# Nanobody substitutions against a Flavobacterium DUF892 protein

The target is a DUF892 family protein from Flavobacterium sp., possibly just one domain of it. The site was a largely helical surface with a short loop, mixing hydrophobic and polar side chains. All structures and changes in binding here came from computation, not experiment.

Target sequence: MITTKNNQPNQNKTDNSFQKHIESKNCNAFLDELIDIYNSEKNLNVTLPEMIKNAHDTETEKALTTHLKFTQEHIKRLEDFFVSINQPVN

Starting nanobody: QVQLVESGGGLVQAGGSLRLSCAASGFTSNNLIMHWYRQAPGKEREWVAAITVGSGVTHYADSVKGRFTISRDNAKNTVYLQMNSLKPEDTAVYYCNVLDLRSRTGARSYWGQGTQVTVSA

Folding the sequences together gives this model.
Amino acid sequence: MITTKNNQPNQNKTDNSFQKHIESKNCNAFLDELIDIYNSEKNLNVTLPEMIKNAHDTETEKALTTHLKFTQEHIKRLEDFFVSINQPVN
Amino acid sequence: QVQLVESGGGLVQAGGSLRLSCAASGFTSNNLIMHWYRQAPGKEREWVAAITVGSGVTHYADSVKGRFTISRDNAKNTVYLQMNSLKPEDTAVYYCNVLDLRSRTGARSYWGQGTQVTVSA
């Protein structure tokens, strides 16, 4: 499983590496990266609805709406993950 | 002024790999979300993957997670889709789409012409 990261720091690694990195300092860097992603997604969740409301054409409105849906689903998955490891996101 | 050019499609056997490219030009904004969509014959166009310029946040459809990787060349507005472990159901025309979010009132979507991917059994 690969998280939705910009730089994909560990290309070709599988889900088994997640278990090990949670137990080490690599876990802290990974969590910091997820928090950065979360904050970016939260910001987009605030701005996309206004862009949708003001969209100039149907294709733009649909593309924005599609992306908002995936942004919101991603936020939910990240929040569930943080709860599962007792990491408050505030 | 805005141009999107897809390339890299072709015919490949199941289990194989292809790398698609979308070269984007004419954009002056860094506030872009770049997408791949695909459309199989007789089906509706479906979203595949997205990458947000700047933050680099990526999203994937469930059907392609773990097999496809979207990435971007930061020096140029070129987005890539690395497609591994290809299956016959991945056969489709793949389209590049760019959402230019430039402002809350000026957002605009652009489409490329598509590139054919055919995966034989």
């Amino acid at each position: 499983m690969i998280t939705t990261k910009n730089n994909q720091p560990n290309q070709n690694k599988t889900d088994n590496s997640f278990q090990k990195h949670i137990e080490s300092k690599n876990c802290n860097a990974f969590l910091d990266e997820l928090i950065d992603i979360y904050n970016s997604e939260k910001n987009l969740n605030v701005t996309l609805p206004e862009m949708i409301k003001n969209a100039h054409d149907t294709e733009t409105e649909k593309a924005l709406t599609t992306h908002l849906k995936f942004t919101q689903e991603h936020i939910k998955r990240l929040e569930d993950f943080f709860v599962s490891i007792n990491q408050p996101v505030n | 002024q805005v141009q999107l050019v897809e390339s890299g499609g072709g015919l490949v056997q199941a289990g194989g790999s292809l790398r698609l490219s979308c070269a984007a030009s004419g954009f002056t904004s860094n506030n872009l979300i770049m997408h791949w969509y695909r459309q199989a014959p007789g089906k509706e166009r479906e979203w595949v993957a997205a990458i947000t310029v700047g933050s680099g946040v990526t999203h994937y459809a469930d059907s392609v997670k773990g097999r496809f990787t979207i990435s971007r060349d930061n020096a140029k507005n070129t987005v890539y889709l690395q497609m591994n472990s290809l299956k016959p159901e991945d056969t489709a025309v793949y389209y590049c789409n760019v959402l230019d979010l430039r402002s809350r009132t000026g957002a605009r979507s652009y489409w490329g012409q598509g590139t054919q991917v055919t995966v034989s059994a």

Numbering runs sequentially along each chain, without an antibody scheme. Every substitution was in the nanobody, and each round was compared with the baseline, the best design up to then.

## Round 1: isoleucine 33 to alanine, serine 55 to glycine

Ile33 in CDR1 packed against the target's His67, while Ser55 in CDR2 grazed its Ser40. The pair was predicted to be harmful and was dropped. No reliable pose emerged, perhaps because the smaller residues left too little to pack with.

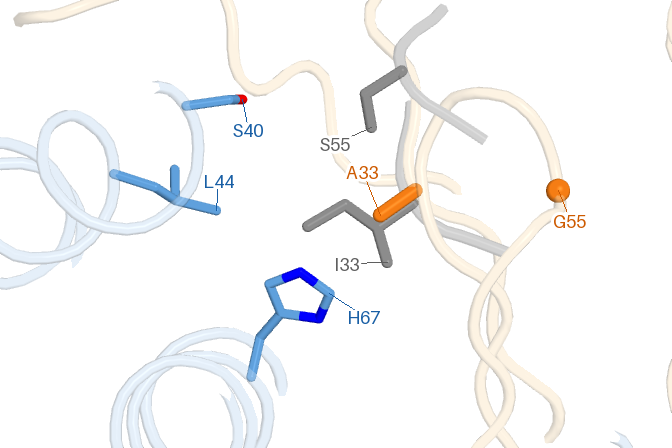
Isoleucine 33 to alanine and serine 55 to glycine near target Ser40, Leu44 and His67, with old side chains gray, new ones orange and target residues blue. Here and below, any dashes link polar atoms that lie close in one sampled model; the text goes by what most predictions agree on, which may be fewer bonds.

## Round 2: glycine 56 to serine, leucine 101 to proline

Gly56 in CDR2 had no steady partner, and Leu101 in CDR3 rested on the target's Met51. The modelled interface deteriorated, leaving the baseline unchanged. The pose was uncertain, and either substitution could have restricted its loop's backbone.

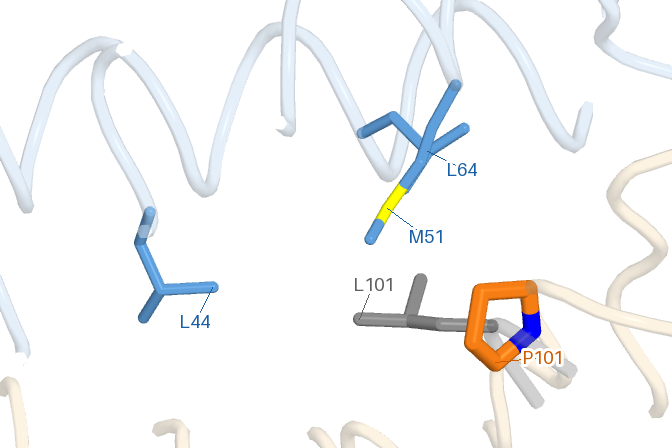
Leucine 101 to proline near target Leu44, Met51 and Leu64.

## Round 3: leucine 101 to glutamate, threonine 105 to serine

Leu101 lay against the target's Met51. Thr105, also in CDR3, touched target Asn54 and made a backbone hydrogen bond to His56. The modelled interface improved, and both substitutions were kept.

Glu101 still packed on Met51, while Ser105 only brushed its partners. The nanobody's Ala107 gained a backbone-to-backbone hydrogen bond with target His56, His35 reached target Ala63, and Leu99 reached target Thr60, although Arg104 left target Glu50. CDR3 may have settled more favorably.

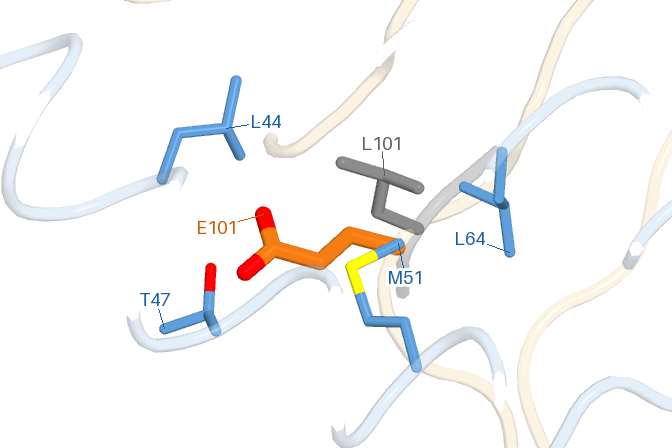
Leucine 101 to glutamate near target Leu44, Thr47, Met51 and Leu64.

## Round 4: glutamate 101 to leucine, arginine 104 to glutamate

Glu101 packed on the target's Met51, and Arg104 in CDR3 now had no steady contact. This combination was predicted to be harmful and was discarded. Leu101 still met Met51, and Glu104 found no partner. Losses elsewhere may have mattered more, including the hydrogen bond from the nanobody's His35 to target His67.

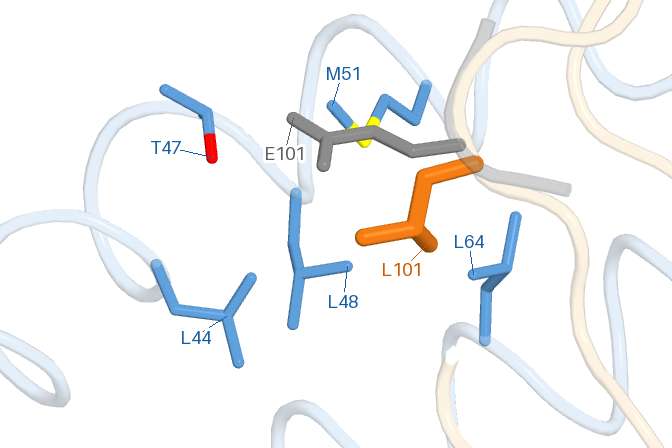
Glutamate 101 to leucine near target Leu44, Met51 and Leu64.

## Round 5: asparagine 31 to aspartate, threonine 52 to glutamate, valine 57 to isoleucine

Asn31 in CDR1 had no steady contact. In CDR2, Thr52 skimmed the target's Leu44 and His67, and Val57 packed on its Ile37 and Glu41. The modelled interface deteriorated sharply, so nothing carried forward. Crowding at position 57 was possible, but without a dependable pose the cause stayed unclear.

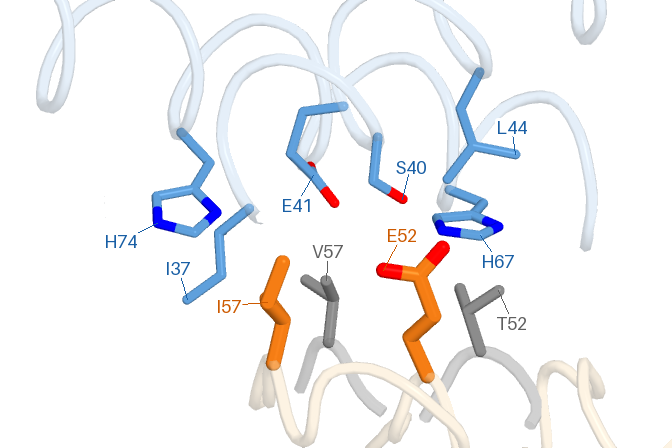
Valine 57 to isoleucine and threonine 52 to glutamate near target Ile37, Glu41, Leu44 and His67.

## Round 6: methionine 34 to threonine, threonine 52 to glutamate, serine 103 to glycine

Neither Met34 in CDR1 nor Ser103 in CDR3 held a contact, and Thr52 lightly touched the target's Leu44 and His67. Together the substitutions were predicted to be helpful, and they entered the baseline.

Only Glu52 engaged the target, packing on Leu44 and His67 and hydrogen bonding to His67. Glutamate offers both a carbon stem and a hydrogen bond acceptor, which plausibly outweighed repulsion from nearby target Glu41. The other two substitutions could have contributed indirectly.

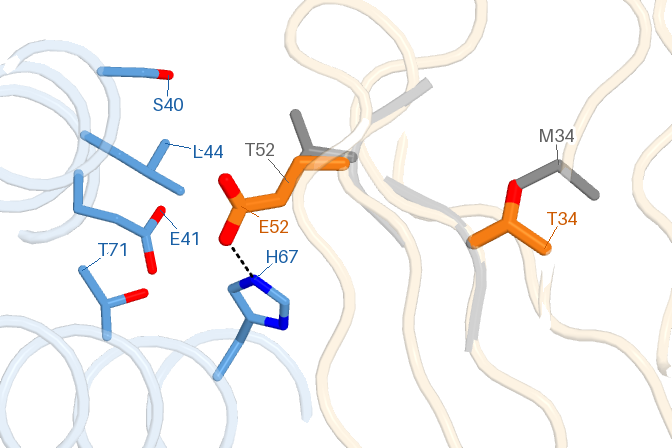
Threonine 52 to glutamate and methionine 34 to threonine, shown with target Glu41, Leu44 and His67.

## Round 7: glutamate 52 to valine, leucine 99 to asparagine, glutamate 101 to leucine

Glu52 hydrogen bonded to the target's His67. Leu99 in CDR3 covered target Thr60, Ala63 and Leu64, while Glu101 now only grazed Met51. The set was predicted to be very harmful and was rejected. No trustworthy pose remained, possibly because a hydrogen bond and a hydrophobic anchor were removed together.

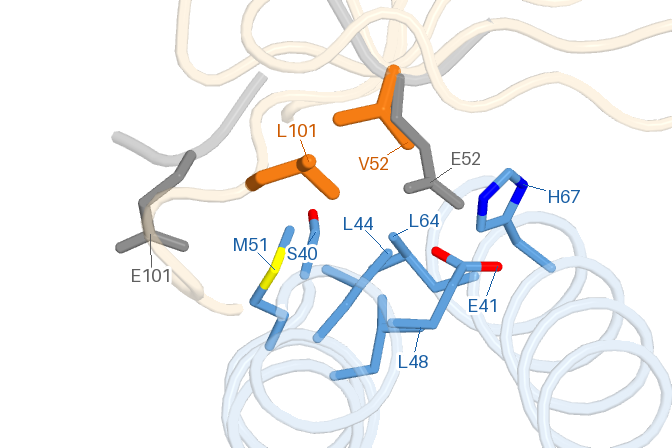
Glutamate 52 to valine and glutamate 101 to leucine, laid onto the earlier pose near target Leu44, Met51 and His67.

## Round 8: histidine 35 to alanine, valine 57 to methionine

His35 in CDR1 packed on the target's Ala63 and His67 and hydrogen bonded to the latter. Val57 sat against target Ile37 and Glu41. A steep deterioration of the modelled interface left the baseline in place. The pose was unresolved, but alanine could not supply that bond, and methionine may have been too long.

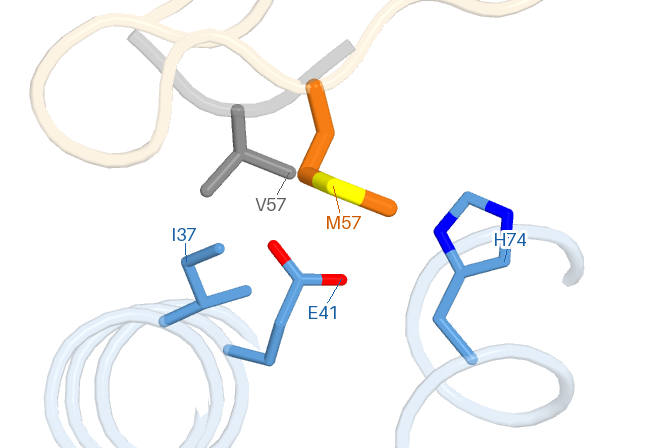
Valine 57 to methionine near target Ile37, Glu41 and His74.

## Round 9: glutamate 101 to leucine, arginine 104 to glutamate

Glu101 was in marginal contact with the target's Met51, and Arg104 had no steady partner. The modelled interface improved, making this the baseline.

Leu101 packed properly on Met51, a natural hydrophobic pairing, while Glu104 stayed free. The nanobody's Ala107 lost contact with Met51, and Arg108 lost a hydrogen bond to target His56. The same pair had been harmful in round 4, so its predicted effect apparently depended on the substitutions from round 6.

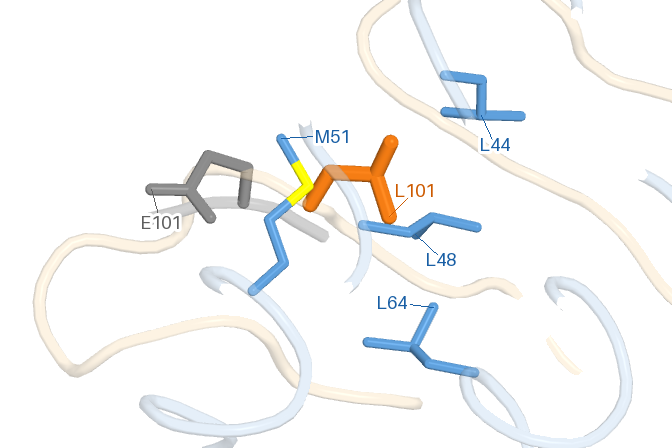
Glutamate 101 to leucine near target Leu48, Met51 and Leu64.

## Round 10: glutamate 52 to threonine, serine 55 to threonine, alanine 107 to proline

Glu52 engaged the target's Leu44 and His67, Ser55 brushed its Ser40, and Ala107 in CDR3 shared a backbone bond with its His56. The trio was predicted to be harmless but no better, and was not adopted.

Thr52 lost the hydrogen bond and most of the packing. Thr55 packed on Ser40, and Pro107 kept the backbone bond while meeting target Met51, Asn54, Ala55 and Leu64. Gains and losses may have cancelled.

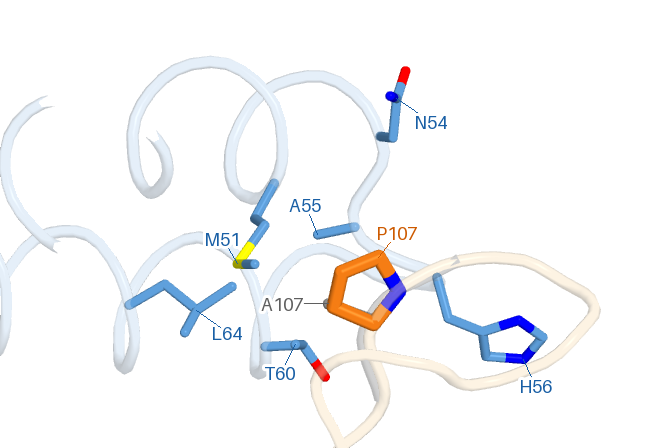
Alanine 107 to proline near target Met51, Asn54, Ala55, His56 and Leu64.

## Round 11: serine 55 to alanine, arginine 108 to glutamine

Ser55 skimmed the target's Ser40, and Arg108 in CDR3 leaned on its His56. The modelled interface deteriorated, and neither substitution was kept.

Ala55 made only faint contacts, and Gln108 hydrogen bonded to target Asp57. However, the nanobody's Ala107, Ser109 and Trp111 lost hydrogen bonds to target His56, Thr60 and Glu59, respectively. Arginine's packing may have held that stretch in place.

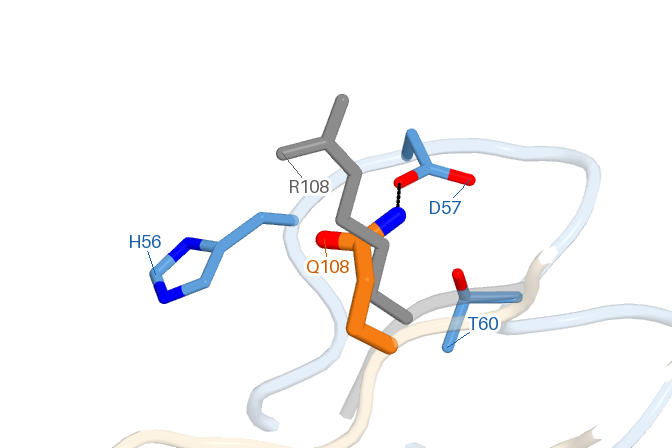
Arginine 108 to glutamine near target His56, Asp57 and Thr60.

## Round 12: glutamate 52 to valine, threonine 58 to alanine, leucine 99 to asparagine

Glu52 contacted the target's Leu44 and His67, Leu99 covered its Ala63 and Leu64, and Thr58 in CDR2 had no steady partner. These substitutions were predicted to be severely harmful and were dropped. The nanobody took a different pose, with Val52 on Leu64 and Asn99 grazing Leu44 and His67, suggesting that the original anchors had helped set its orientation.

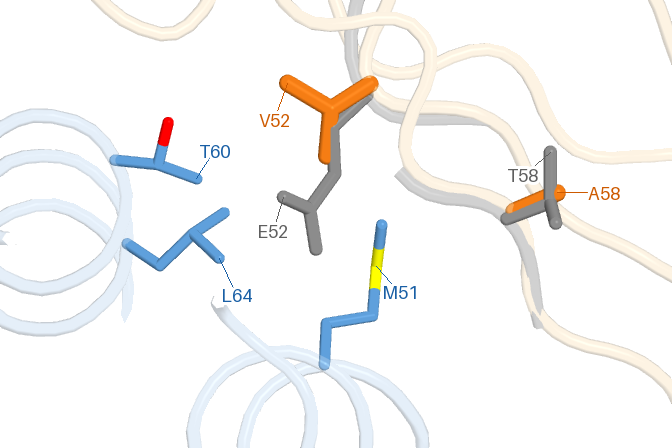
Glutamate 52 to valine and threonine 58 to alanine, with the old binder laid onto the new pose near target Met51, Thr60 and Leu64.

## Round 13: glutamate 52 to threonine, serine 105 to valine

Glu52 bridged the target's Leu44 and His67, while Ser105 lightly touched its Asn54 and His56. The modelled interface deteriorated, so the baseline stood. Val105 packed on His56, but Thr52 again made only glancing contacts, probably being too short to replace glutamate.

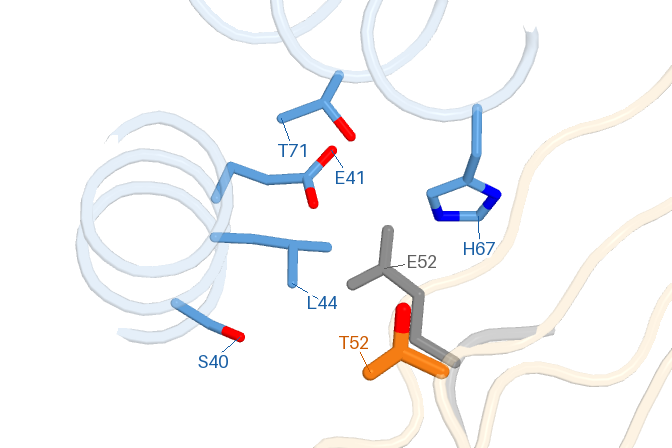
Glutamate 52 to threonine near target Glu41, Leu44 and His67.

## Round 14: glutamate 52 to valine, serine 55 to alanine

Glu52 was hydrogen bonded to the target's His67, and Ser55 just reached its Ser40. Predicted to be very harmful, the pair was rejected. Ala55 still grazed Ser40, and the nanobody's Trp47 picked up target Thr66. Val52 packed on target Leu44 but lost His67, the likeliest cost.

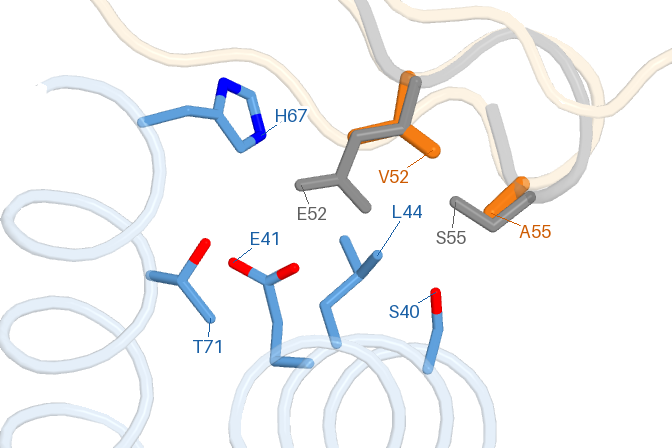
Glutamate 52 to valine and serine 55 to alanine near target Ser40, Leu44 and His67.

## Round 15: histidine 35 to tyrosine, glutamate 52 to tryptophan

Both original residues packed on and hydrogen bonded to the target's His67. The modelled interface deteriorated greatly, and the variant was discarded. No convincing pose formed, perhaps because two larger aromatic groups crowded that histidine.

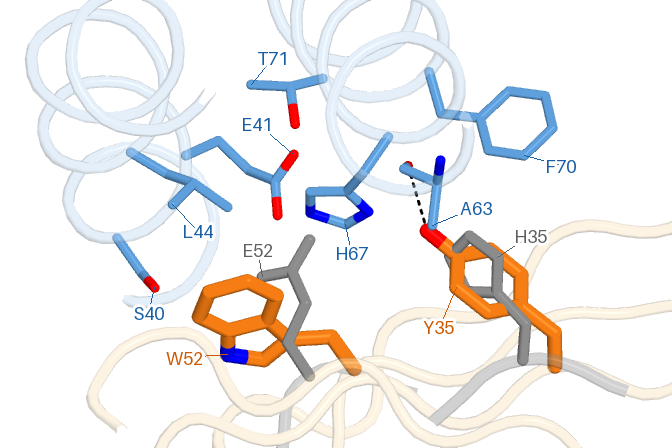
Glutamate 52 to tryptophan and histidine 35 to tyrosine near target Leu44, His67 and Phe70.

## Round 16: isoleucine 33 to threonine, histidine 35 to threonine

Ile33 and His35 both lay against the target's His67, with His35 also hydrogen bonding to it. The change was predicted to be harmful and was not kept.

Thr33 stayed on His67, but Thr35 only brushed target Phe70. The nanobody's Glu52 and Val57 also lost packing on target Leu44 and Glu41, respectively, while CDR3 contacts shifted. Losing His35's bond may have loosened the surrounding fit.

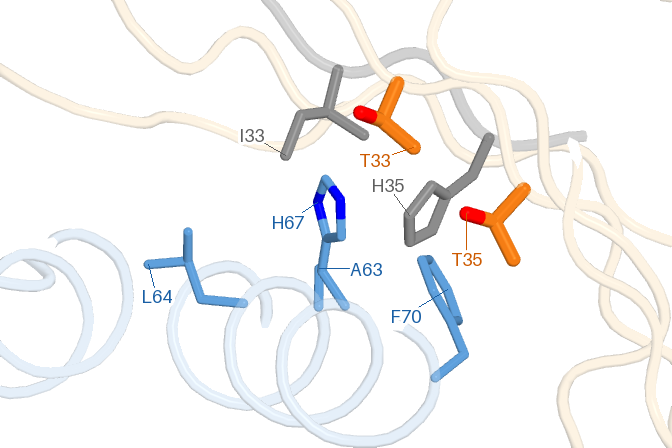
Isoleucine 33 to threonine and histidine 35 to threonine near target Ala63, His67 and Phe70.

## The resulting design

The round 9 design was best overall, differing from the start at Thr34, Glu52, Gly103, Glu104 and Ser105. Its modelled interface was much improved, though predicted with only moderate confidence.

Final sequence: QVQLVESGGGLVQAGGSLRLSCAASGFTSNNLITHWYRQAPGKEREWVAAIEVGSGVTHYADSVKGRFTISRDNAKNTVYLQMNSLKPEDTAVYYCNVLDLRGESGARSYWGQGTQVTVSA

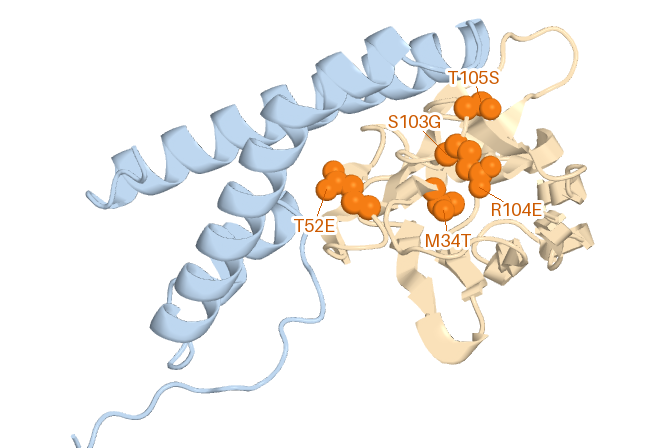
The final complex, with the target pale blue, the nanobody pale orange and side chains that differ from the start as orange spheres.

## What the predictions favor

The predictions favored surrounding the target's His67 with hydrophobic Ile33 and two hydrogen bonding partners, His35 and Glu52. On one side, compact Val57 packed on target Ile37 and Glu41, His59 hydrogen bonded to Glu41, and framework Trp47 covered target Phe70, although those last two nanobody positions were never varied.

On the other side, the preferred design placed leucines at 99 and 101 against the target's Ala63, Leu64 and Met51, though glutamate was also tolerated at 101. The nanobody's Ala107, Ser109 and Trp111 hydrogen bonded to target His56, Thr60 and Glu59, with Arg108 packing on His56.

The predictions argued against replacing His35, putting valine or tryptophan at 52, enlarging Val57, making Leu99 polar or shortening Arg108. Every round combined substitutions, so these preferences remain inferences about individual positions.